# An antibody Fv against dynein light chain tctex-type 1

The surface covered by this antibody Fv combined a helical face, neighbouring strands and adjoining loops of dynein light chain tctex-type 1 from Spirotrichea. The helix displayed mostly charged and amide side chains, while the strands and loops mixed polar groups with hydrophobic ones.

Target sequence: MENMDDDMDFNSEQVQKVAQQAVELVVGSDNIVYQKDKVNQWCQQIIETCIKDLAKLQKPFKYAVTCIITQNNGSGLQTAATAYWETKKDGLISVQLGSATFYCIVTIFAMSI

Starting heavy and light chains: VH: QVQLQESGPGLVKPSETLSLTCTVSGFSITGHSWHWVRQAPGKGLEWLGVIEGAEYAAYNTPFTSRLTISVDTSKNQFSLKLSSVTAADTAVYYCARLRGSYFDHWGQGTLVTVSS VL: EIVLTQSPDFQSVTPKEKVTITCRASQSNYGIVHWYQQKPDQSPKLLIKHSDDLESGIPSRFSGSGSGTDFTLTINSLEAEDAATYYCQQRNFAIVTFGQGTKLEIK

Backbone model:
């Protein structure tokens, strides 16, 4: 049976799209090569873009966003995340994107208010 | 205004190397994602590979042993070399720029025929 | 590798009809594909980016939707100049893939 407030529930696909678009905006057009002196700024810009676009959804959530950028040099990277929260209302997503030169991992936690 | 133009021989003999160049105007080649895509007559689009940052290349799996993509920064060009060609490599070859995850600029395409 | 499968491969259509083309990804790629139109002897032309964002200069009769693994391109009132082949496309890291294409012809 569908929940009558589906529009206000956590939508993982919608949040995943926000994360991917934020990454593509910041590093996918003009900044496609790993640059050690710029990646901290790129992380900050991606996080800020995510938060701005999540706020536009006007859903009753608090958000926490993390961003990792690392060189694509064959070293492998594994991440995991979980939370002790309201499993029917809260959610998280992790998006892993990259190019020929870097990986970008964005994790978004959405906690219902 | 960004423009891409393919150039190179239109006829290549079997077992030889197909070589194409894409000349880019309007942007520096070192700052963007540059791709080769081909289309056999009557067939769909097939992605070949990418070069980013003038030296970081990645190739579609069937082509990893035969394909090289390179950059000449002094001429603002990137190039494709495909070795050991057969008739199956006859296609229109496009160069293209990728923005984020989509292609925003394409060359006009050049037909390369592999025939004795 | 992510495979994009379009449906139908070919469709003969009448002007003014609503046309729907689907693109299915073999696995989730974070819910984004892009759509291109290609007319005979021309380069592909971007129609829709990020699944539903209409490119500047493209007529509003074109729209896109979908997420996860299932995506749709819709032409709400087909015009004669819309006879073309349509491709969906995605990027996963460095690797790009295209759907096999959907050819639309006018009856």
């Amino acid at each position: 049976m569908e929940n009558m407030d589906d529009d206000m529930d956590f939508n993982s696909e919608q949040v995943q799209k926000v994360a991917q678009q934020a990454v593509e905006l910041v590093v996918g057009s003009d900044n496609i090569v790993y640059q050690k002196d710029k990646v901290n700024q790129w992380c900050q810009q991606i996080i800020e873009t995510c938060i701005k676009d999540l706020a536009k959804l006007q859903k009753p959530f608090k958000y926490a966003v993390t961003c990792i950028i690392t060189q694509n040099n064959g070293s492998g990277l594994q991440t995991a995340a979980t939370a002790y929260w309201e499993t029917k209302k809260d959610g998280l997503i992790s998006v892993q994107l990259g190019s020929a030169t870097f990986y970008c991992i964005v994790t978004i936690f959405a906690m219902s208010i | 205004q960004v423009q891409l133009q393919e150039s190179g021989p239109g006829l290549v003999k079997p077992s030889e190397t197909l070589s194409l160049t894409c000349t880019v105007s309007g942007f520096s080649i070192t700052g963007h994602s540059w791709h080769w895509v081909r289309q056999a007559p009557g067939k769909g689009l097939e992605w070949l590979g990418v070069i980013e940052g003038a030296e970081y290349a990645a190739y579609n799996t069937p082509f990893t042993s035969r394909l090289t993509i390179s950059v000449d920064t002094s001429k603002n060009q990137f190039s494709l070399k495909l070795s050991s060609v057969t008739a199956a490599d006859t296609a229109v070859y496009y160069c293209a720029r990728l923005r984020g995850s989509y292609f925003d600029h394409w060359g006009q395409g050049t037909l390369v025929t592999v025939s004795s | 590798e992510i495979v994009l499968t379009q449906s139908p491969d070919f469709q003969s259509v009448t002007p003014k009809e609503k046309v729907t083309i689907t693109c299915r990804a073999s696995q989730s790629n974070y819910g984004i594909v892009h759509w291109y139109q290609q007319k005979p002897d021309q380069s592909p032309k971007l129609l829709i980016k990020h699944s539903d964002d209409l490119e500047s200069g493209i007529p509003s009769r074109f729209s896109g939707s979908g997420s996860g693994t299932d995506f749709t391109l819709t032409i709400n009132s087909l015009e004669a100049e819309d006879a073309a082949t349509y491709y969906c496309q995605q990027r996963n890291f460095a690797i790009v893939t295209f759907g096999q294409g959907t050819k639309l012809e006018i009856k």

All structures and binding outcomes described here were predicted by computation, and none came from an assay. A script chose the swaps, and each design was compared with its parent, the best design up to that point. Binder residues are labelled heavy or light and numbered sequentially along each chain.

## 1. Heavy G31Y

The heavy G31Y variant was predicted to bind the target worse than the starting design. The swap put an aromatic ring in place of a flexible glycine in CDR-H1. Neither design could be placed reliably on the target, so contacts offered no explanation.

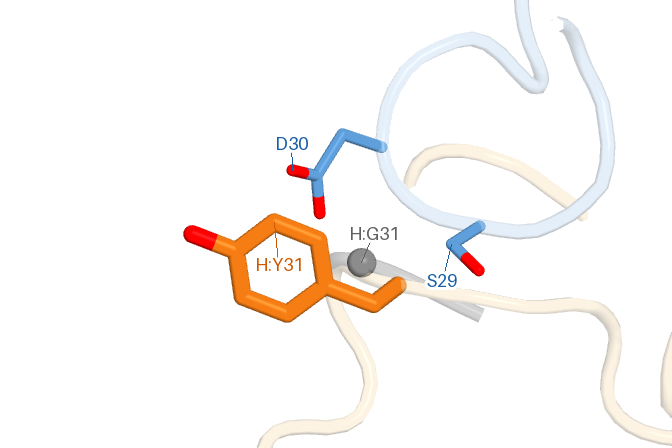
Heavy G31Y, with the old binder laid onto the new pose, shows the old residue in gray, the new one in orange and target Ser29 and Asp30 in blue. The close-ups each come from a single predicted structure, whose polar contacts are dashed; some don't hold up in repeat predictions, and the text doesn't count them.

## 2. Heavy Y56S/light H50Q

Applied to this binder, heavy Y56S/light H50Q was predicted to be detrimental to binding. Both swaps exchanged rings for acyclic polar side chains, in CDR-H2 and CDR-L2 respectively. The binding geometry was uncertain before and after, leaving the cause unresolved, and the starting design remained the parent.

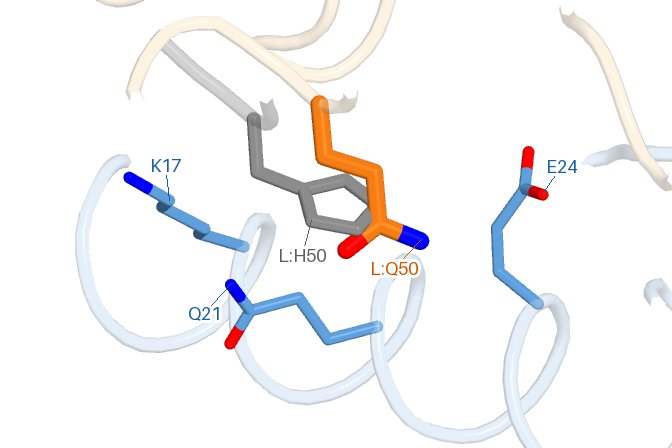
Light H50Q is shown with target Lys17, Gln21 and Glu24.

## 3. Heavy R99S

Carrying heavy R99S, the binder was predicted to bind better than its parent. It now took up a defined position, with the new CDR-H3 serine hydrogen-bonded to target Ser29. A short hydroxyl side chain may have fitted beside this target loop more easily than a long, charged arginine. This design became the parent.

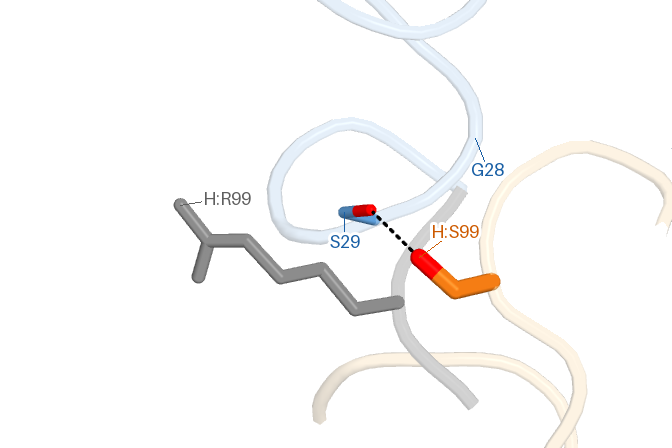
Heavy R99S is shown with target Gly28 and Ser29.

## 4. Heavy E52D/light Y30V

As for heavy E52D/light Y30V, the binder ended up with far worse predicted binding. In the parent, heavy Glu52 of CDR-H2 lay against target Ile32 and Ser99 and hydrogen-bonded to the backbone of target Ala100. Light Tyr30 of CDR-L1 rested on target Gln96. The variant had no dependable placement. Aspartate kept the charge but may have lacked the reach, although the valine could also have contributed.

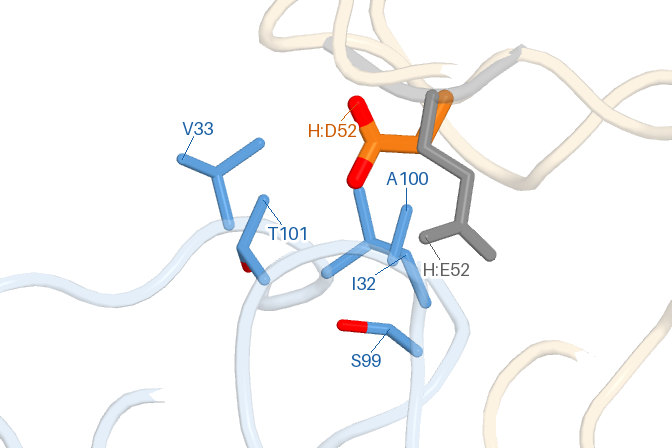
Heavy E52D, laid onto the parent's pose, appears with target Ile32, Ser99 and Ala100.

## 5. Heavy H32Y/E52D

Heavy H32Y/E52D was expected to weaken binding greatly. Heavy His32 of CDR-H1 had leaned on target Ser29, their backbones joined by a hydrogen bond, but the variant's orientation was unresolved. A second large loss involving E52D strengthened the suspicion that side-chain length mattered there, without separating it from the effect of the bulkier tyrosine.

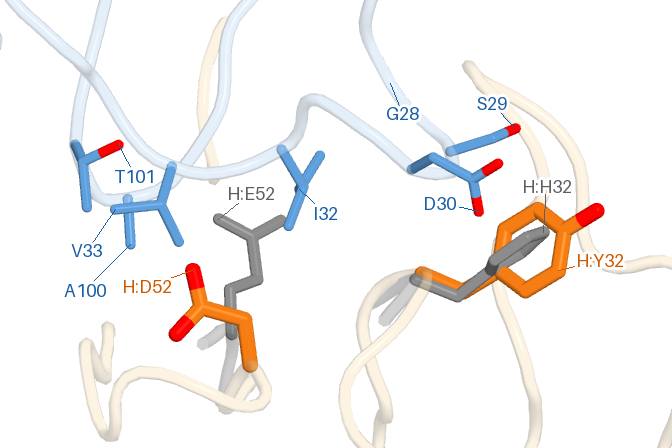
Heavy H32Y/E52D, laid onto the parent's pose, appears with target Ser29, Asp30, Ile32 and Ala100.

## 6. Light N29T/I32E

With light N29T/I32E, predicted binding suffered severely. Within CDR-L1, light Asn29 had only grazed target Ser94, whereas light Ile32 had sat against Gln20 on the target helix. No clear binding mode remained. The cost of burying a carboxylate in place of a hydrocarbon was a plausible cause, though neither swap was tested alone.

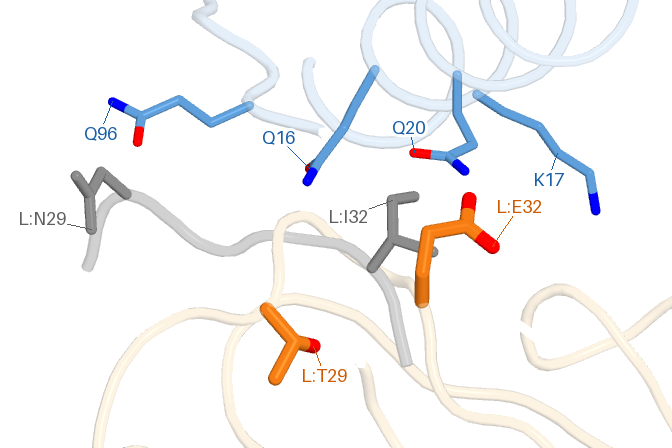
Light N29T/I32E is drawn with target Gln16, Lys17, Gln20 and Gln96.

## 7. Light Y30G

The light Y30G variant was predicted to bind about as well as the parent. The ring's contact with target Gln96 disappeared, and the glycine backbone hydrogen-bonded to target Gln16. Either the ring contributed little or the new bond made up for it. The swap was not carried forward.

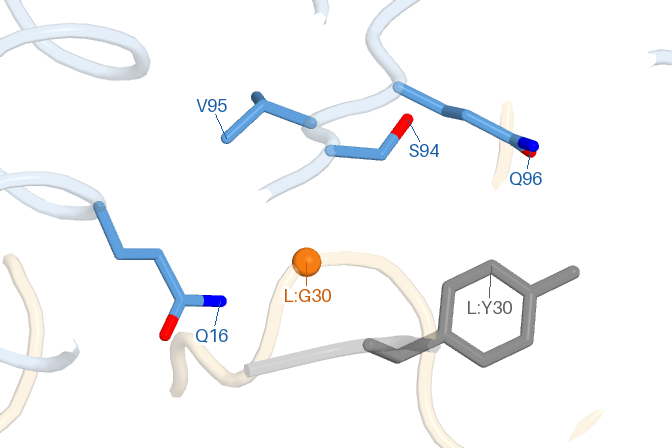
Light Y30G is shown with target Gln16, Val95 and Gln96.

## 8. Heavy G100R

Applied to the parent, heavy G100R was predicted to be highly detrimental to binding. Heavy Gly100 of CDR-H3 had formed a backbone-to-backbone hydrogen bond with target Gly28, and with arginine the binder lost its defined position. Such a close approach of main chains probably left no room for a large side chain, or required a conformation that favored glycine.

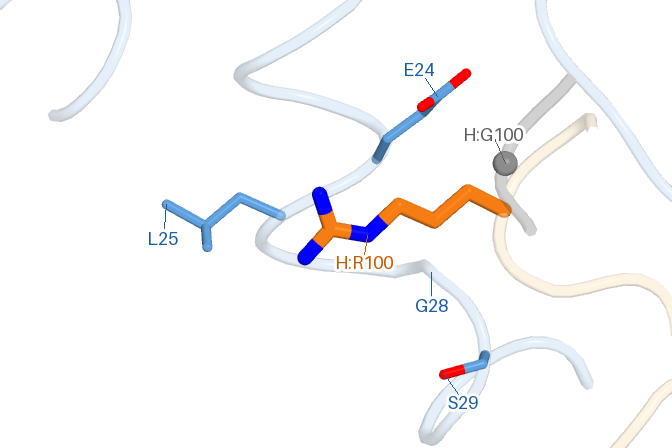
Heavy G100R is drawn with target Glu24, Leu25, Gly28 and Ser29.

## 9. Heavy H32N/light Y30L

Carrying heavy H32N/light Y30L, the binder was computed to bind far worse than the parent. The original rings had met target Ser29 and Gln96 respectively, and their replacements could not be located with confidence. Because light position 30 had tolerated glycine, suspicion fell on the loss of heavy His32, although a branched leucine might have caused its own difficulty.

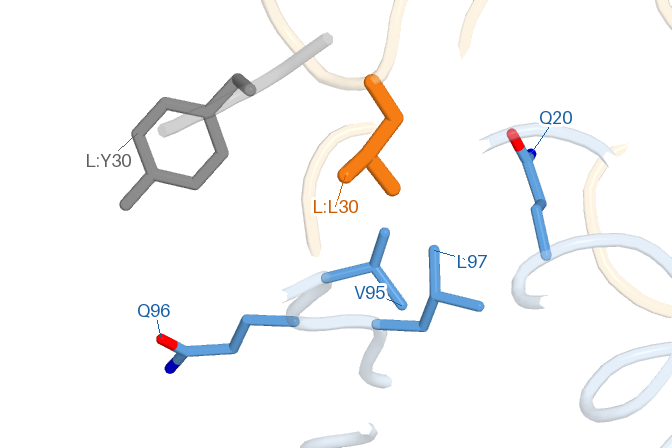
Light Y30L appears with target Gln20, Val95, Gln96 and Leu97.

## 10. Heavy H32K/light H50F

As for heavy H32K/light H50F, the binder ended up binding worse in the prediction. Light His50 had lain against target Gln21 and Glu24, hydrogen-bonding to the latter, which a phenylalanine side chain could not do. Lysine meanwhile replaced the heavy-chain ring beside target Ser29. Either change could have mattered, and the variant gave no trustworthy geometry to distinguish them.

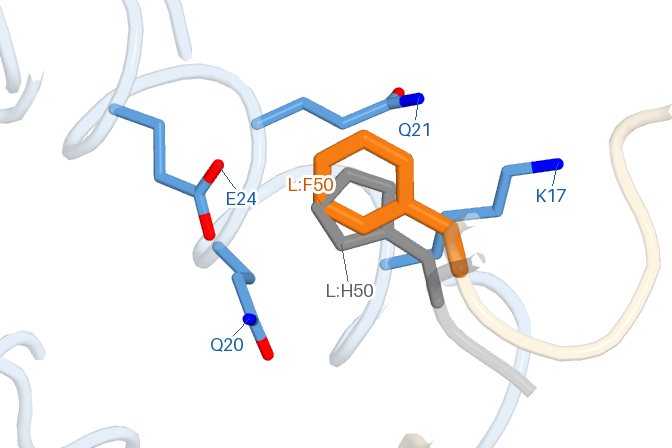
Light H50F is shown with target Lys17, Gln20, Gln21 and Glu24.

## 11. Heavy G31Y/light R91T

Heavy G31Y/light R91T was expected to weaken binding. Heavy Gly31 had just brushed target Ser29, and light Arg91 of CDR-L3 had skimmed the target from Leu97 to Ala100. These faint contacts explained little, and the variant's placement was uncertain. The result echoed the earlier loss with G31Y alone, without clearing the threonine.

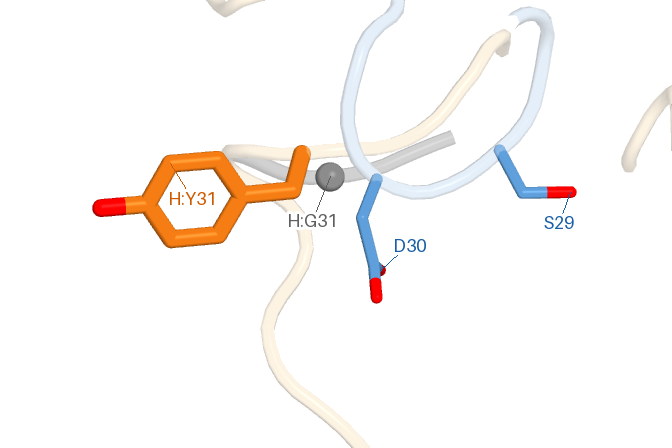
Heavy G31Y, laid onto the parent's pose, appears with target Ser29 and Asp30.

## 12. Heavy E52F/light D52E

With heavy E52F/light D52E, modelled binding suffered greatly, and no settled arrangement emerged. Phenylalanine had no polar group to take over the hydrogen bond from heavy Glu52 to target Ala100. Light Asp52 of CDR-L2 had formed a salt bridge with target Lys17, which a longer acid might have misaligned. The two effects could not be separated.

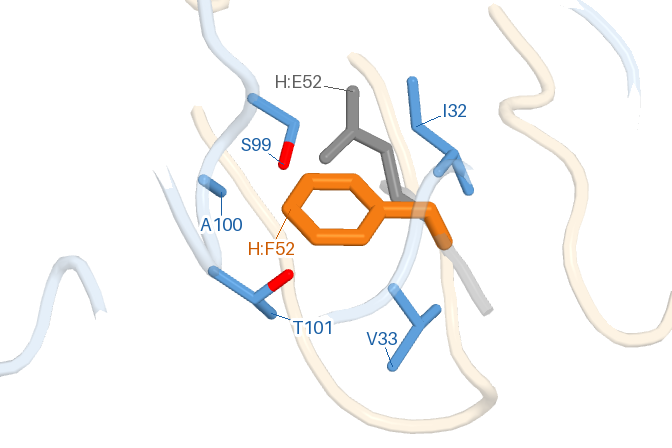
Heavy E52F is drawn with target Ile32, Ser99 and Ala100.

## 13. Heavy G53M/light F93M

The heavy G53M/light F93M variant was predicted to bind far worse. Light Phe93 of CDR-L3 had nestled against target strand residues Gln96, Leu97, Gly98 and Tyr103, while heavy Gly53 of CDR-H2 had lightly touched target Ile32 and Val33. The variant could not be positioned reliably. Methionine may have been a poor substitute for the flat ring, too bulky for the glycine site, or both.

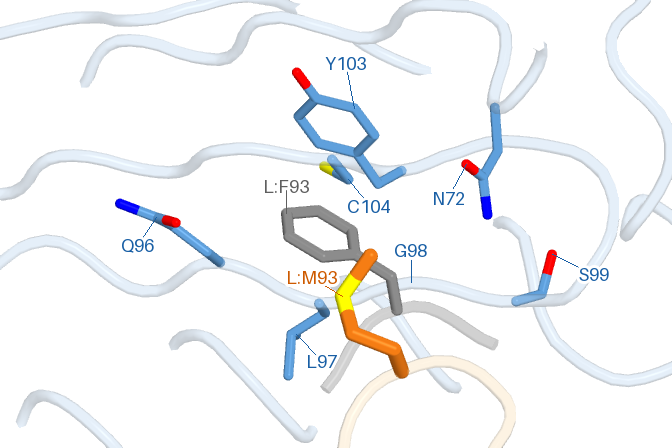
Light F93M appears with target Gln96, Leu97, Gly98 and Tyr103.

## 14. Heavy G31R/light G31F

Applied to the parent, heavy G31R/light G31F was predicted to be beneficial for binding. Both glycines had made only marginal contact, the heavy one with target Ser29 and the light one with target Gln16. Heavy Arg31 now formed a salt bridge with target Asp30, and light Phe31 of CDR-L1 settled against Gln16, although light Phe93 lost its packing against target Gly98.

Charge pairing could explain why arginine appeared in a gain where tyrosine had appeared in losses, but neither swap was isolated. Both were carried forward.

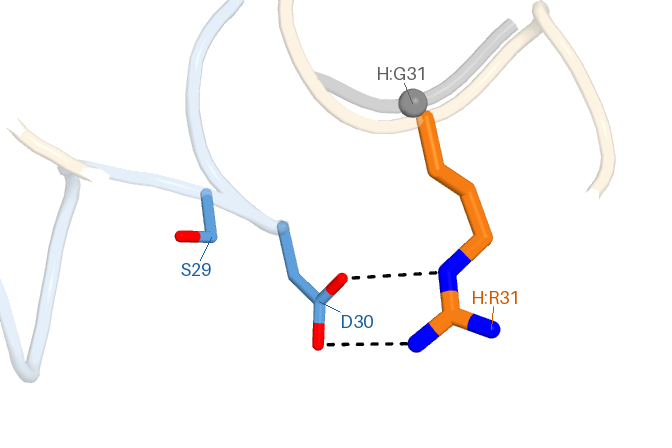
Heavy G31R is shown with target Ser29 and Asp30.

## 15. Heavy E52Y/G100Q

Carrying heavy E52Y/G100Q, the binder was computed to bind far worse than its new parent. The swaps replaced the residues that had hydrogen-bonded to the target backbone at Ala100 and Gly28, and left no well-defined complex. Added bulk at either close-fitting site could have been responsible, in keeping with earlier losses involving these positions.

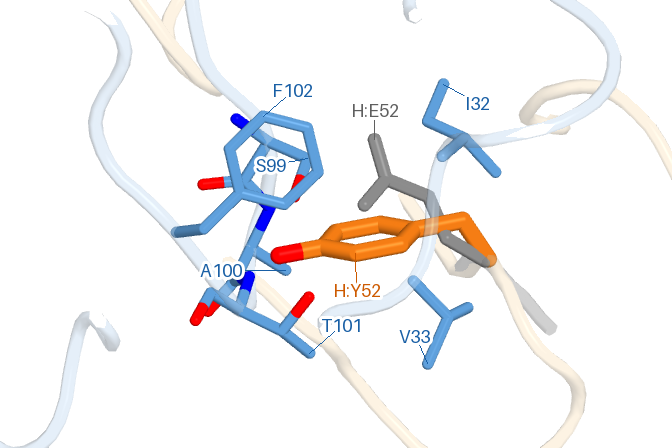
Heavy E52Y, laid onto the parent's pose, appears with target Ile32, Ser99 and Ala100.

## 16. Heavy Y56Q/S99L

As for heavy Y56Q/S99L, the binder ended up with much weaker predicted binding. Heavy Tyr56 had covered target Val33 and Thr101, and heavy Ser99 had hydrogen-bonded to target Ser29. The variant's contacts could not be established. Glutamine offered less flat packing surface, while leucine lacked the hydroxyl and, like the original arginine, may have been too large.

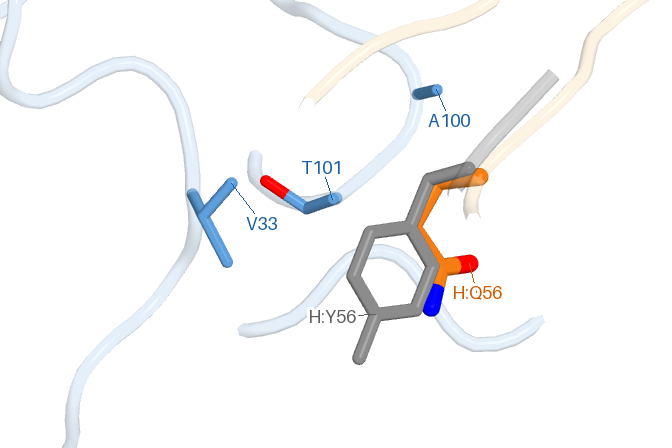
Heavy Y56Q is drawn with target Val33, Ala100 and Thr101.

## 17. Heavy S33A/light D53T

Heavy S33A/light D53T was expected to improve binding. Heavy position 33 in CDR-H1 only grazed target Ile32, whether serine or alanine. Light Asp53 of CDR-L2 had formed a salt bridge with target Lys17 and a hydrogen bond with target Gln21, whereas threonine made no lasting contact.

Elsewhere, light Tyr30 gained packing against target Val95, the light His50 backbone hydrogen-bonded to target Lys17, and light Phe93 regained target Gly98, while light Ala94 lost its packing against target Ser99. Contacts at the swapped positions did not explain the gain, which may have reflected a small resettling of the interface. Both swaps were kept.

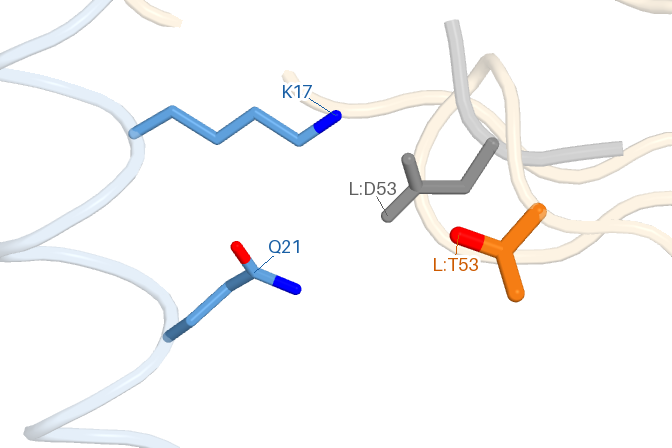
Light D53T is shown with target Lys17 and Gln21.

## The resulting binder

Design 17 was the best overall, with far better predicted binding than the start and a confidently modelled interface. It carried heavy G31R/S33A/R99S and light G31F/D53T.

Final sequences: VH: QVQLQESGPGLVKPSETLSLTCTVSGFSITRHAWHWVRQAPGKGLEWLGVIEGAEYAAYNTPFTSRLTISVDTSKNQFSLKLSSVTAADTAVYYCARLSGSYFDHWGQGTLVTVSS VL: EIVLTQSPDFQSVTPKEKVTITCRASQSNYFIVHWYQQKPDQSPKLLIKHSDTLESGIPSRFSGSGSGTDFTLTINSLEAEDAATYYCQQRNFAIVTFGQGTKLEIK

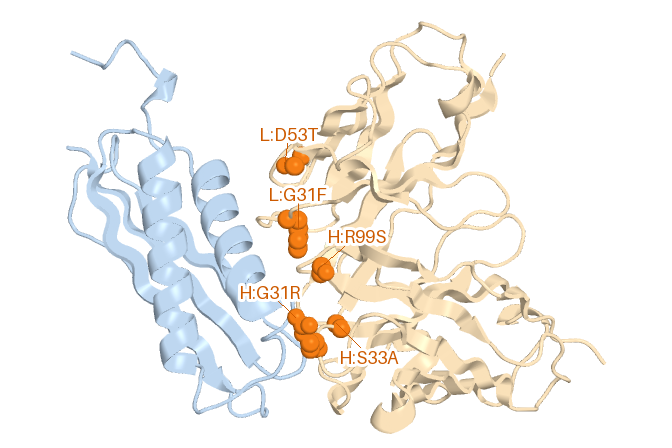
The whole final complex shows the target in pale blue, the binder in pale orange and the side chains that differ from the start as orange spheres.

## What the predictions favored

Around the end of the target helix, the predictions favored small CDR-H3 residues and close backbone pairing. Heavy Gly100 hydrogen-bonded to target Gly28 and Ser29, heavy His32 engaged target Ser29 and Asp30, and heavy Arg31 supplied a positive charge for that aspartate. Serine at heavy position 99 was the only improvement traced to a single swap, although its hydrogen bond was not among the final contacts.

Along the helix, the favored partners were mostly polar: light Asp52 for target Lys17, light His50 and heavy Ser101 for target Glu24, and the light framework's Ser67 for target Glu13. Light Ile32 added hydrocarbon packing against target Lys17 and Gln20. An acid at light position 53 was dispensable despite its salt bridge.

Over the strands and neighbouring loops, the predictions favored aromatic rings at light Phe93 and heavy Tyr56, with glutamate at heavy position 52 reaching the backbone of target Ala100. Every design that replaced these residues fared worse, though always with another swap present. The ring of light Tyr30, by contrast, could give way to glycine.

The predictions argued most directly against arginine at heavy positions 99 and 100 and tyrosine at heavy position 31. More tentatively, they discouraged shortening or enlarging heavy Glu52, replacing heavy His32 or light His50, and putting an acid in place of light Ile32.